Mutating a minibinder against an M67 family metallopeptidase

The target is an M67 family metallopeptidase from a Chloroflexota bacterium, or possibly one domain of it: MKLSNTQLAQLIAHARRDAPNETCGLIGGKDQRALKIYPLKNTHATPRVNFYADPLELLAAFRDIEANGWEHLAIYHSHCATEAYPSETDIARAYYPDAAHLIISLADPEQPRTRAFRISAGQVTEISVEVSAAQ

The starting design is a helical minibinder of 81 residues: QISRAMRQDLAWLINQAGHNAGVSPAEIARFLDELDRLEEPDAIDRVLKEVKAAIKRHDPGNRQATDTMDLARRELAEYAQ

The site on the target has a hydrophobic patch made of P55, L56, L58, L59 and F62 on a helix, with L26 and I75 on strands. Around it lie the loop residues T43, Y52, A53, Y95 and Y96 and the charged R63, E66 and R93. The binder meets this surface mainly with helices 1 and 4.

All structures and binding effects here come from computation rather than experiment. Each trial makes one mutation in the template, the best design so far.

Problem: Binder Q64, on helix 4, hydrogen bonds to target T43 and rests against Y52. Could Q64W cost the binder some of its grip?

Solution: Yes, the predicted grip loosens sharply. The tryptophan touches target Y52 and P55, but the bonds to T43 vanish, as does a hydrogen bond from binder T68 to target Y52. The large ring may be disturbing the fit around that tyrosine.

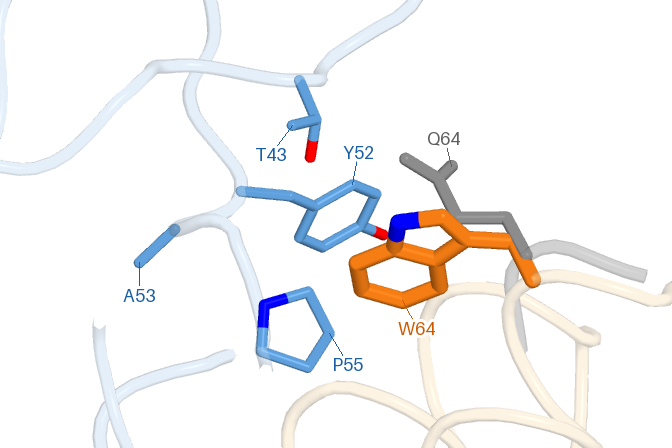
Q64W beside target T43, Y52, A53 and P55, with the old side chain in gray, the new one in orange and target residues in blue. Throughout, dashed lines are the polar contacts of just the one model drawn; the description keeps to bonds found in a majority of the models.

Problem: Binder N15, on helix 1, hydrogen bonds to the backbone of target R93. Is N15I better than the template, worse, or the same?

Solution: Far worse, by prediction. Isoleucine contacts target R93, Y95 and Y96, but its side chain cannot hydrogen bond, and binder E78 also loses its salt bridge to target R63. Nonpolar contact seems a poor trade for these polar links.

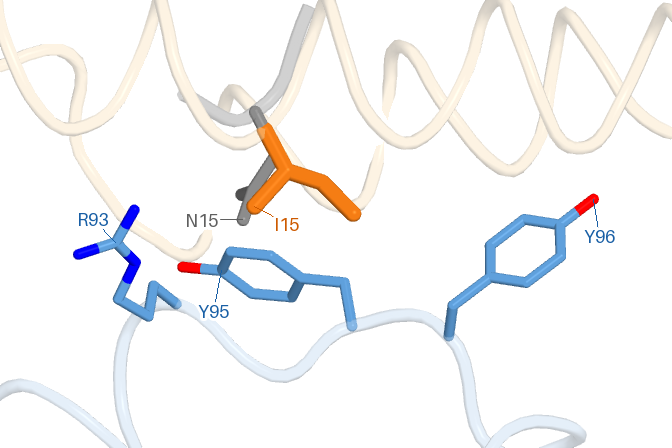
N15I with target R93, Y95 and Y96.

Problem: Binder A17, on helix 1, only grazes target Y52. Does A17W improve binding?

Solution: No, it makes predicted binding much worse. Tryptophan reaches target P55, but binder Q64 lets go of target Y52 and the T43 backbone, and binder T68 loses its bond to Y52. There is probably too little room for so much bulk.

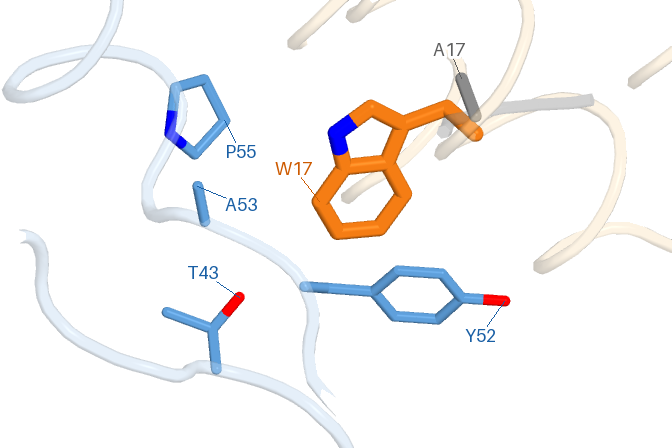
A17W with target T43, Y52, A53 and P55.

Problem: Binder W12, on helix 1, nestles among target L26, L58, F62, I75 and Y96. Does W12L weaken binding?

Solution: No, computed binding looks about the same, and the template keeps W12. Of those partners, leucine retains only F62 and Y96. A smaller hydrophobic side chain apparently covers the part of the pocket that matters most.

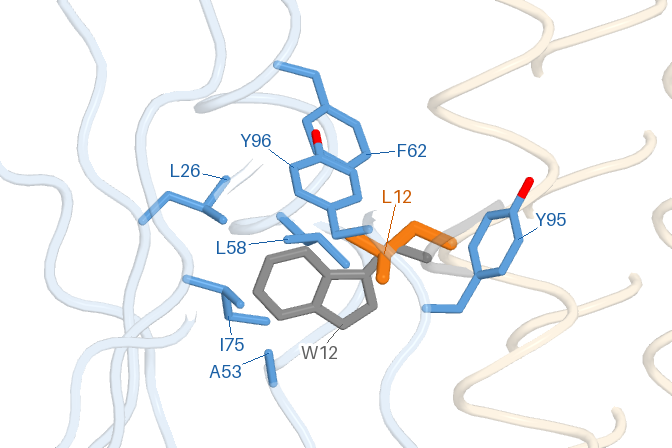
W12L among target L26, L58, F62, I75 and Y96.

Problem: Binder T68, on helix 4, hydrogen bonds to target Y52 and touches P55. Could T68I loosen the binder's hold?

Solution: Yes, the modelled hold is far weaker. Isoleucine branches like threonine and still touches P55, but it has no hydroxyl to offer Y52. The missing bond is the likely cause, although binder Q8 and L13 also lose contact with target H72 and L59, respectively.

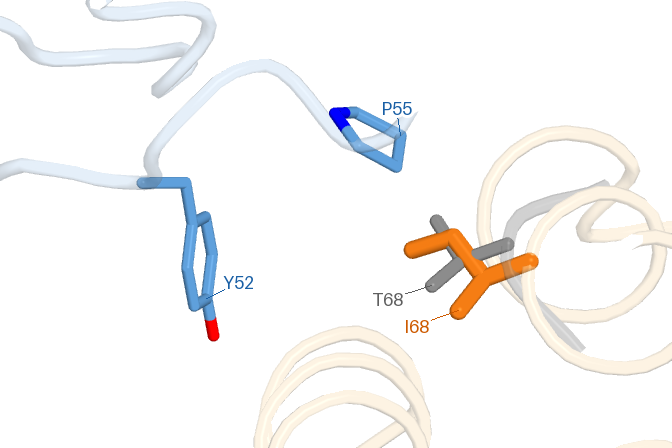
T68I with target Y52 and P55.

Problem: T68W replaces the same threonine, next to target Y52 and P55, with tryptophan. Is this variant better, worse, or the same?

Solution: It is predicted to be far worse. The binder cannot be placed reliably on the target, so there are no new contacts to interpret. Plausibly, a space that suits threonine cannot hold a double ring.

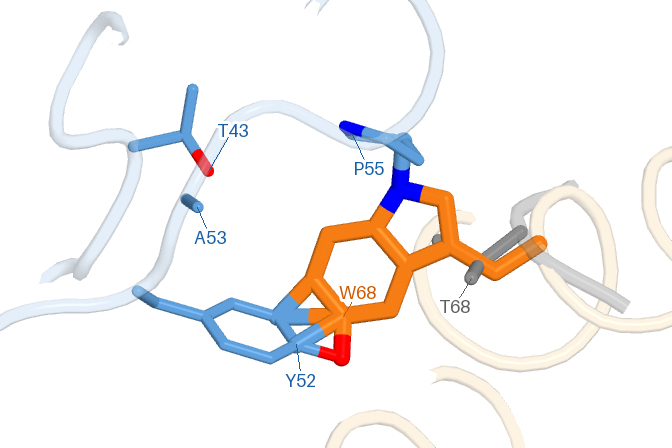
T68W with target T43, Y52, A53 and P55.

Problem: A17V puts valine in place of the binder alanine that brushes target Y52. Does it improve binding?

Solution: No, predicted binding gets worse. Valine makes only glancing contact with Y52 and P55, yet the binder shifts, and its Q16 loses both its contact with target Y52 and its hydrogen bond to the A53 backbone. Together with A17W, this suggests that position 17 needs to stay small.

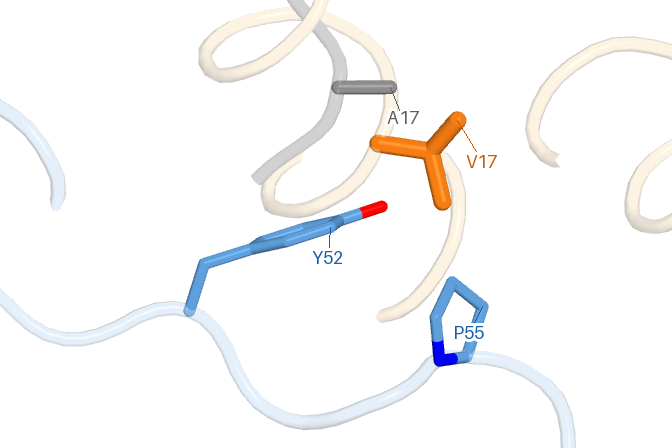
A17V with target Y52 and P55.

Problem: Q64Y swaps tyrosine for the binder glutamine that bonds to target T43 and leans on Y52. Does it weaken binding?

Solution: Yes, the computed loss is large. The new ring meets target Y52 and P55 and hydrogen bonds to the A53 backbone, but the T43 bonds go. As with Q64W, binder T68 loses its bond to Y52, which points to aromatic bulk upsetting a neighbor.

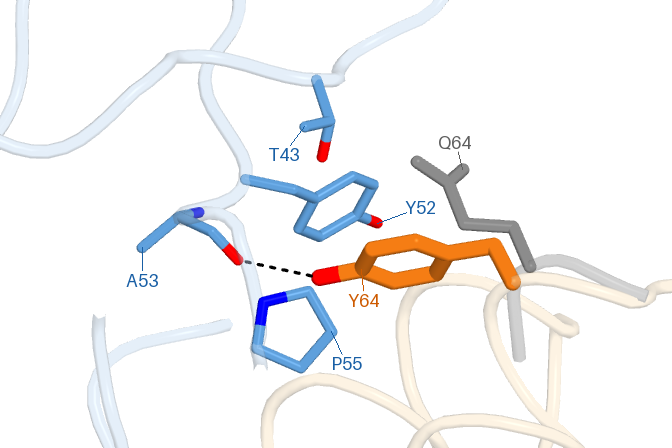
Q64Y with target T43, Y52, A53 and P55.

Problem: Binder R4, on helix 1, makes faint contact with target D98. Could R4N cost the binder some grip?

Solution: No, the predicted grip stays much as before. Asparagine finds no lasting partner, and the arginine was probably contributing little. The starting design is still the template.

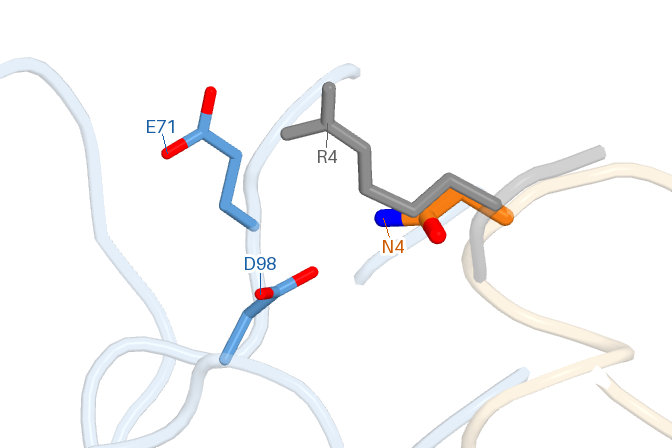
R4N with target E71 and D98.

Problem: Binder E75, on helix 4, lies against target L59 and forms a salt bridge with R63. Is E75K better, worse, or the same?

Solution: Better in the prediction, and E75K joins the template. Lysine keeps the L59 contact but puts a positive charge near R63, so its own contacts do not explain the gain. The answer may lie in a shift of the whole binder: its D9 leaves target F62 and forms a salt bridge with R63, while its D9 and W12 both reach target L59.

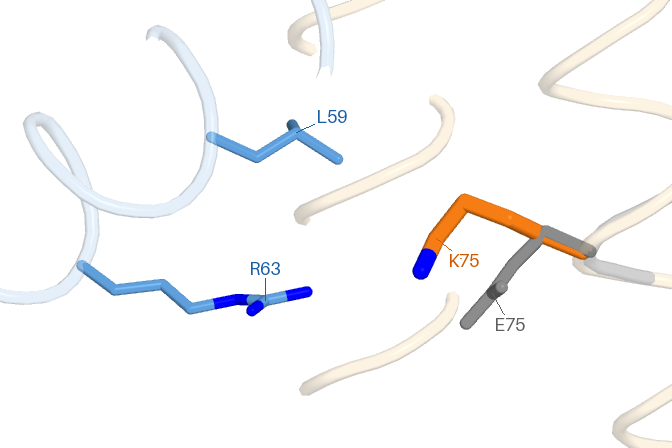
E75K with target L59 and R63, the old binder overlaid on the new pose.

Problem: Binder L71, on helix 4, sits against target P55 and L56. Does L71M improve binding?

Solution: No, it makes modelled binding much worse. Methionine touches the same residues, so the contacts leave the drop unexplained. Perhaps branched leucine fits this surface more snugly than a longer, more flexible chain.

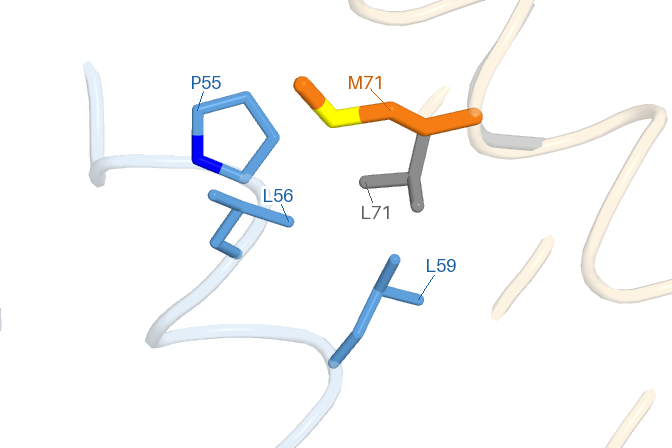
L71M with target P55, L56 and L59, the old binder overlaid on the new pose.

Problem: Binder D9, on helix 1, now touches target L59 and pairs with the charge of R63. Does D9F weaken binding?

Solution: No, it strengthens predicted binding, and the template becomes D9F/E75K. Phenylalanine gives up the salt bridge and settles against target P55, L58 and L59. The binder shifts again, bringing its A5 against target F62 and R63 and giving its R4 a backbone hydrogen bond with target E66, while its W12 and L13 come away from L59. A nonpolar ring probably suits this hydrophobic patch better than a carboxylate, which is costly to shield from water.

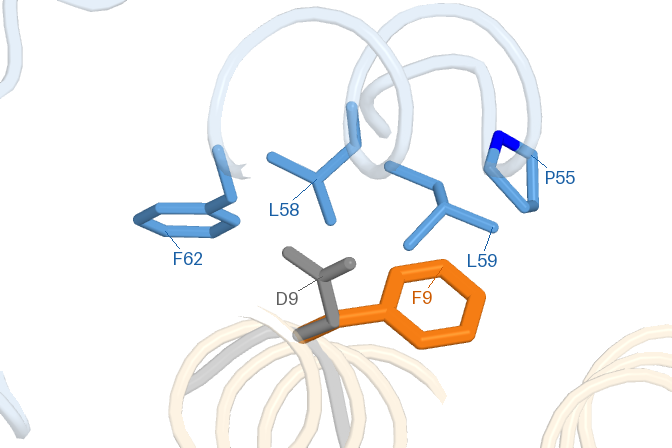
D9F with target P55, L58, L59 and F62, the old binder overlaid on the new pose.

Problem: Binder H19, on helix 1, rests on target R93. Could H19F loosen the grip?

Solution: No, the computed grip is about the same, and H19 stays. Phenylalanine keeps R93 and adds target T89. These polar neighbors may offer little reward for a more hydrophobic ring.

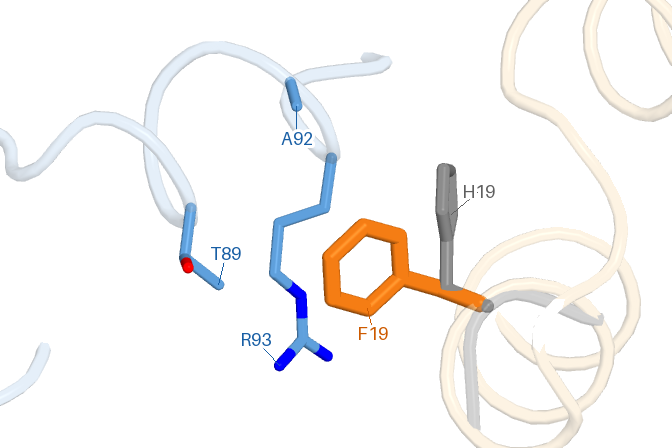
H19F with target T89, A92 and R93.

Problem: Binder N20, on helix 1, contacts target Y52. Is N20A better than the template, worse, or the same?

Solution: About the same by prediction, so the template is unchanged. Alanine still reaches Y52, which suggests that the asparagine's amide adds little.

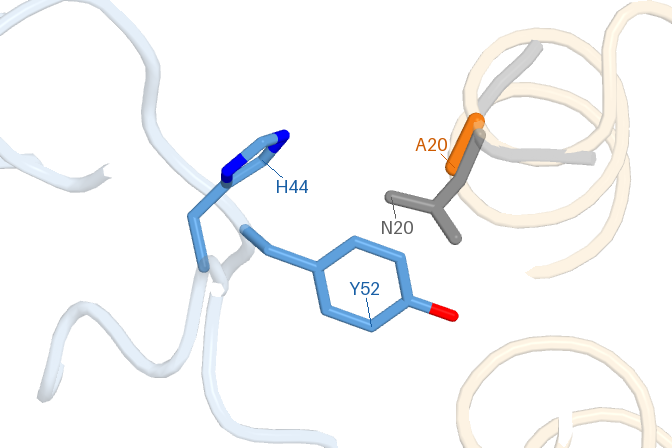
N20A with target H44 and Y52.

Problem: In the current template, binder Q64 still bonds to target T43 and touches Y52. Does Q64L improve binding?

Solution: No, it is predicted to be roughly neutral and is not kept. Leucine retains the Y52 contact and drops the T43 bonds, so those look dispensable. Unlike tryptophan and tyrosine, it spares the bond from binder T68 to target Y52. That may be the difference, though the aromatic residues were tried on an earlier template.

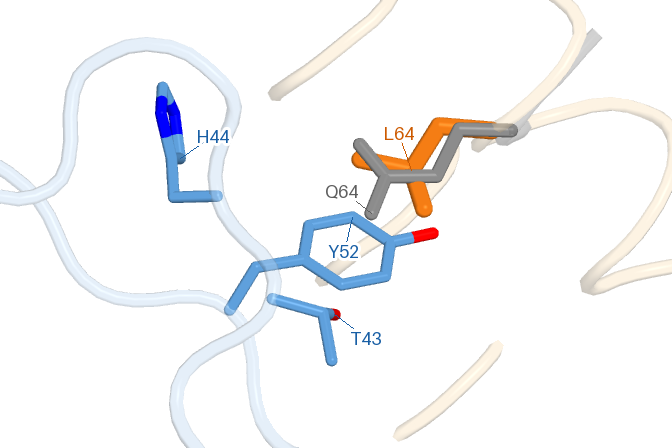
Q64L with target T43, H44 and Y52.

Problem: Binder L35, on helix 2, has no consistent contact with the target. Does L35F weaken binding?

Solution: No, modelled binding looks unaffected, and L35 stays. Phenylalanine does not engage the target either, presumably because the position lies outside the interface.

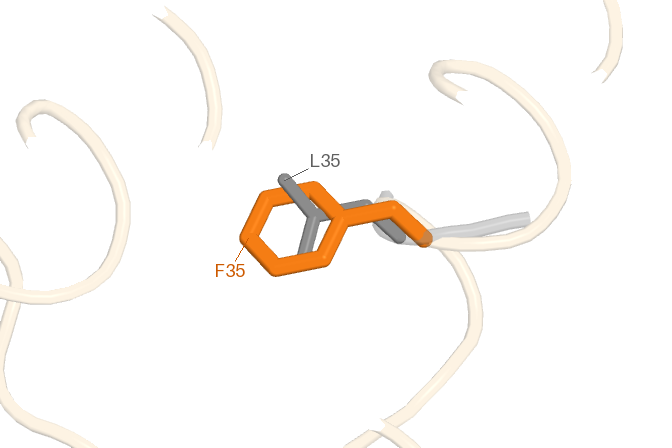
L35F, with no target residue near enough to draw.

Problem: Binder Q8, on helix 1, touches target F62 and shares a backbone hydrogen bond with Y96. Could Q8S cost the binder some of its hold?

Solution: No, the expected hold is much as before, and Q8 remains. Serine preserves both interactions, so the length of glutamine appears unnecessary.

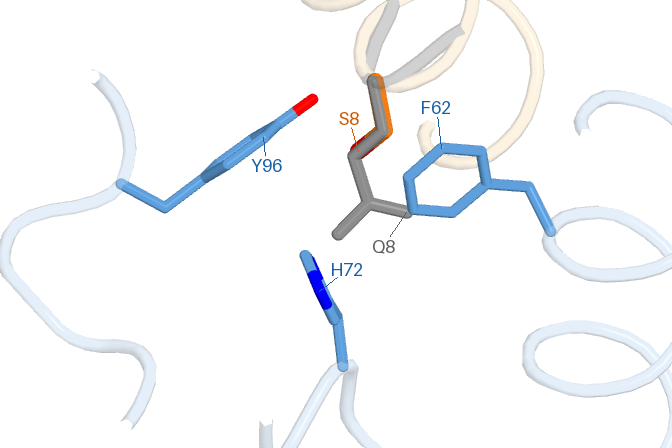
Q8S with target F62, H72 and Y96.

Problem: Binder R4 has a backbone hydrogen bond with target E66. Is R4K better, worse, or the same?

Solution: About the same in the prediction, so R4 stays. Lysine keeps the bond and the positive charge. As with R4N, the choice of side chain here seems to matter little.

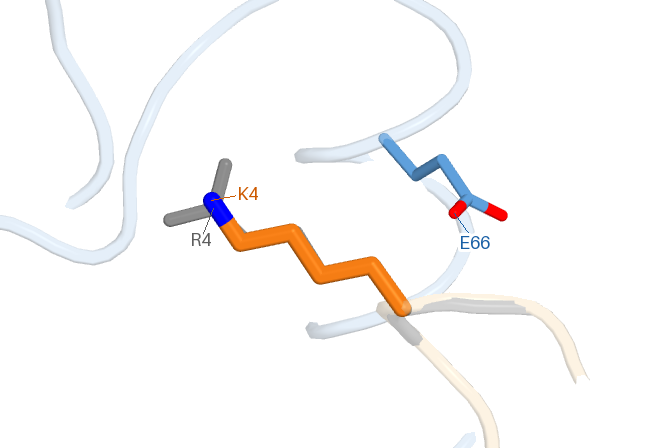
R4K with target E66.

The best design is D9F/E75K, predicted to bind far better than the start, with a confidently modelled interface: QISRAMRQFLAWLINQAGHNAGVSPAEIARFLDELDRLEEPDAIDRVLKEVKAAIKRHDPGNRQATDTMDLARRKLAEYAQ

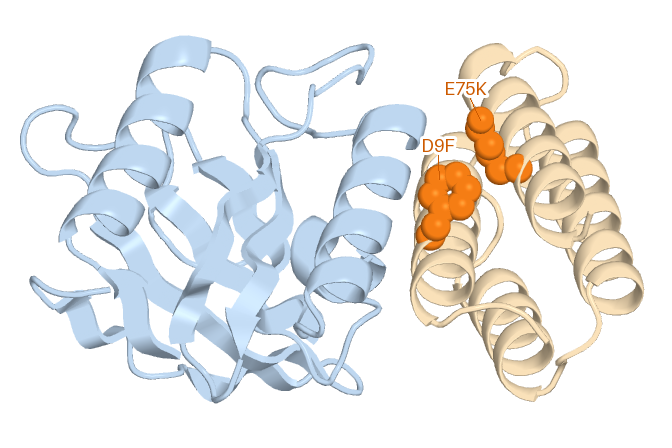
The whole final complex, with the target in pale blue, the binder in pale orange and the D9F/E75K side chains as orange spheres.

What does this target want from a binder? The predictions favor hydrophobic side chains over the target surface from P55 to F62: phenylalanine at binder position 9, tryptophan or leucine at 12, and leucine rather than methionine at 71. They also favor lysine over glutamate at 75, possibly through the way the binder sits. Both gains replace a residue that forms a salt bridge with target R63, so such a bridge is not reason enough to keep a side chain.

Around that patch, the predictions favor keeping the polar residues that supply particular hydrogen bonds: binder T68 to target Y52, binder N15 to the target R93 backbone and, on less direct evidence, binder Q16 to the target A53 backbone. Binder positions 4, 8, 19, 20 and 35 tolerate the substitutions tried. The things to avoid are hydrophobic replacements at 15 and 68 and added bulk near target Y52, where the modelled interface does best with alanine at binder position 17 and glutamine or leucine, rather than a large aromatic ring, at 64.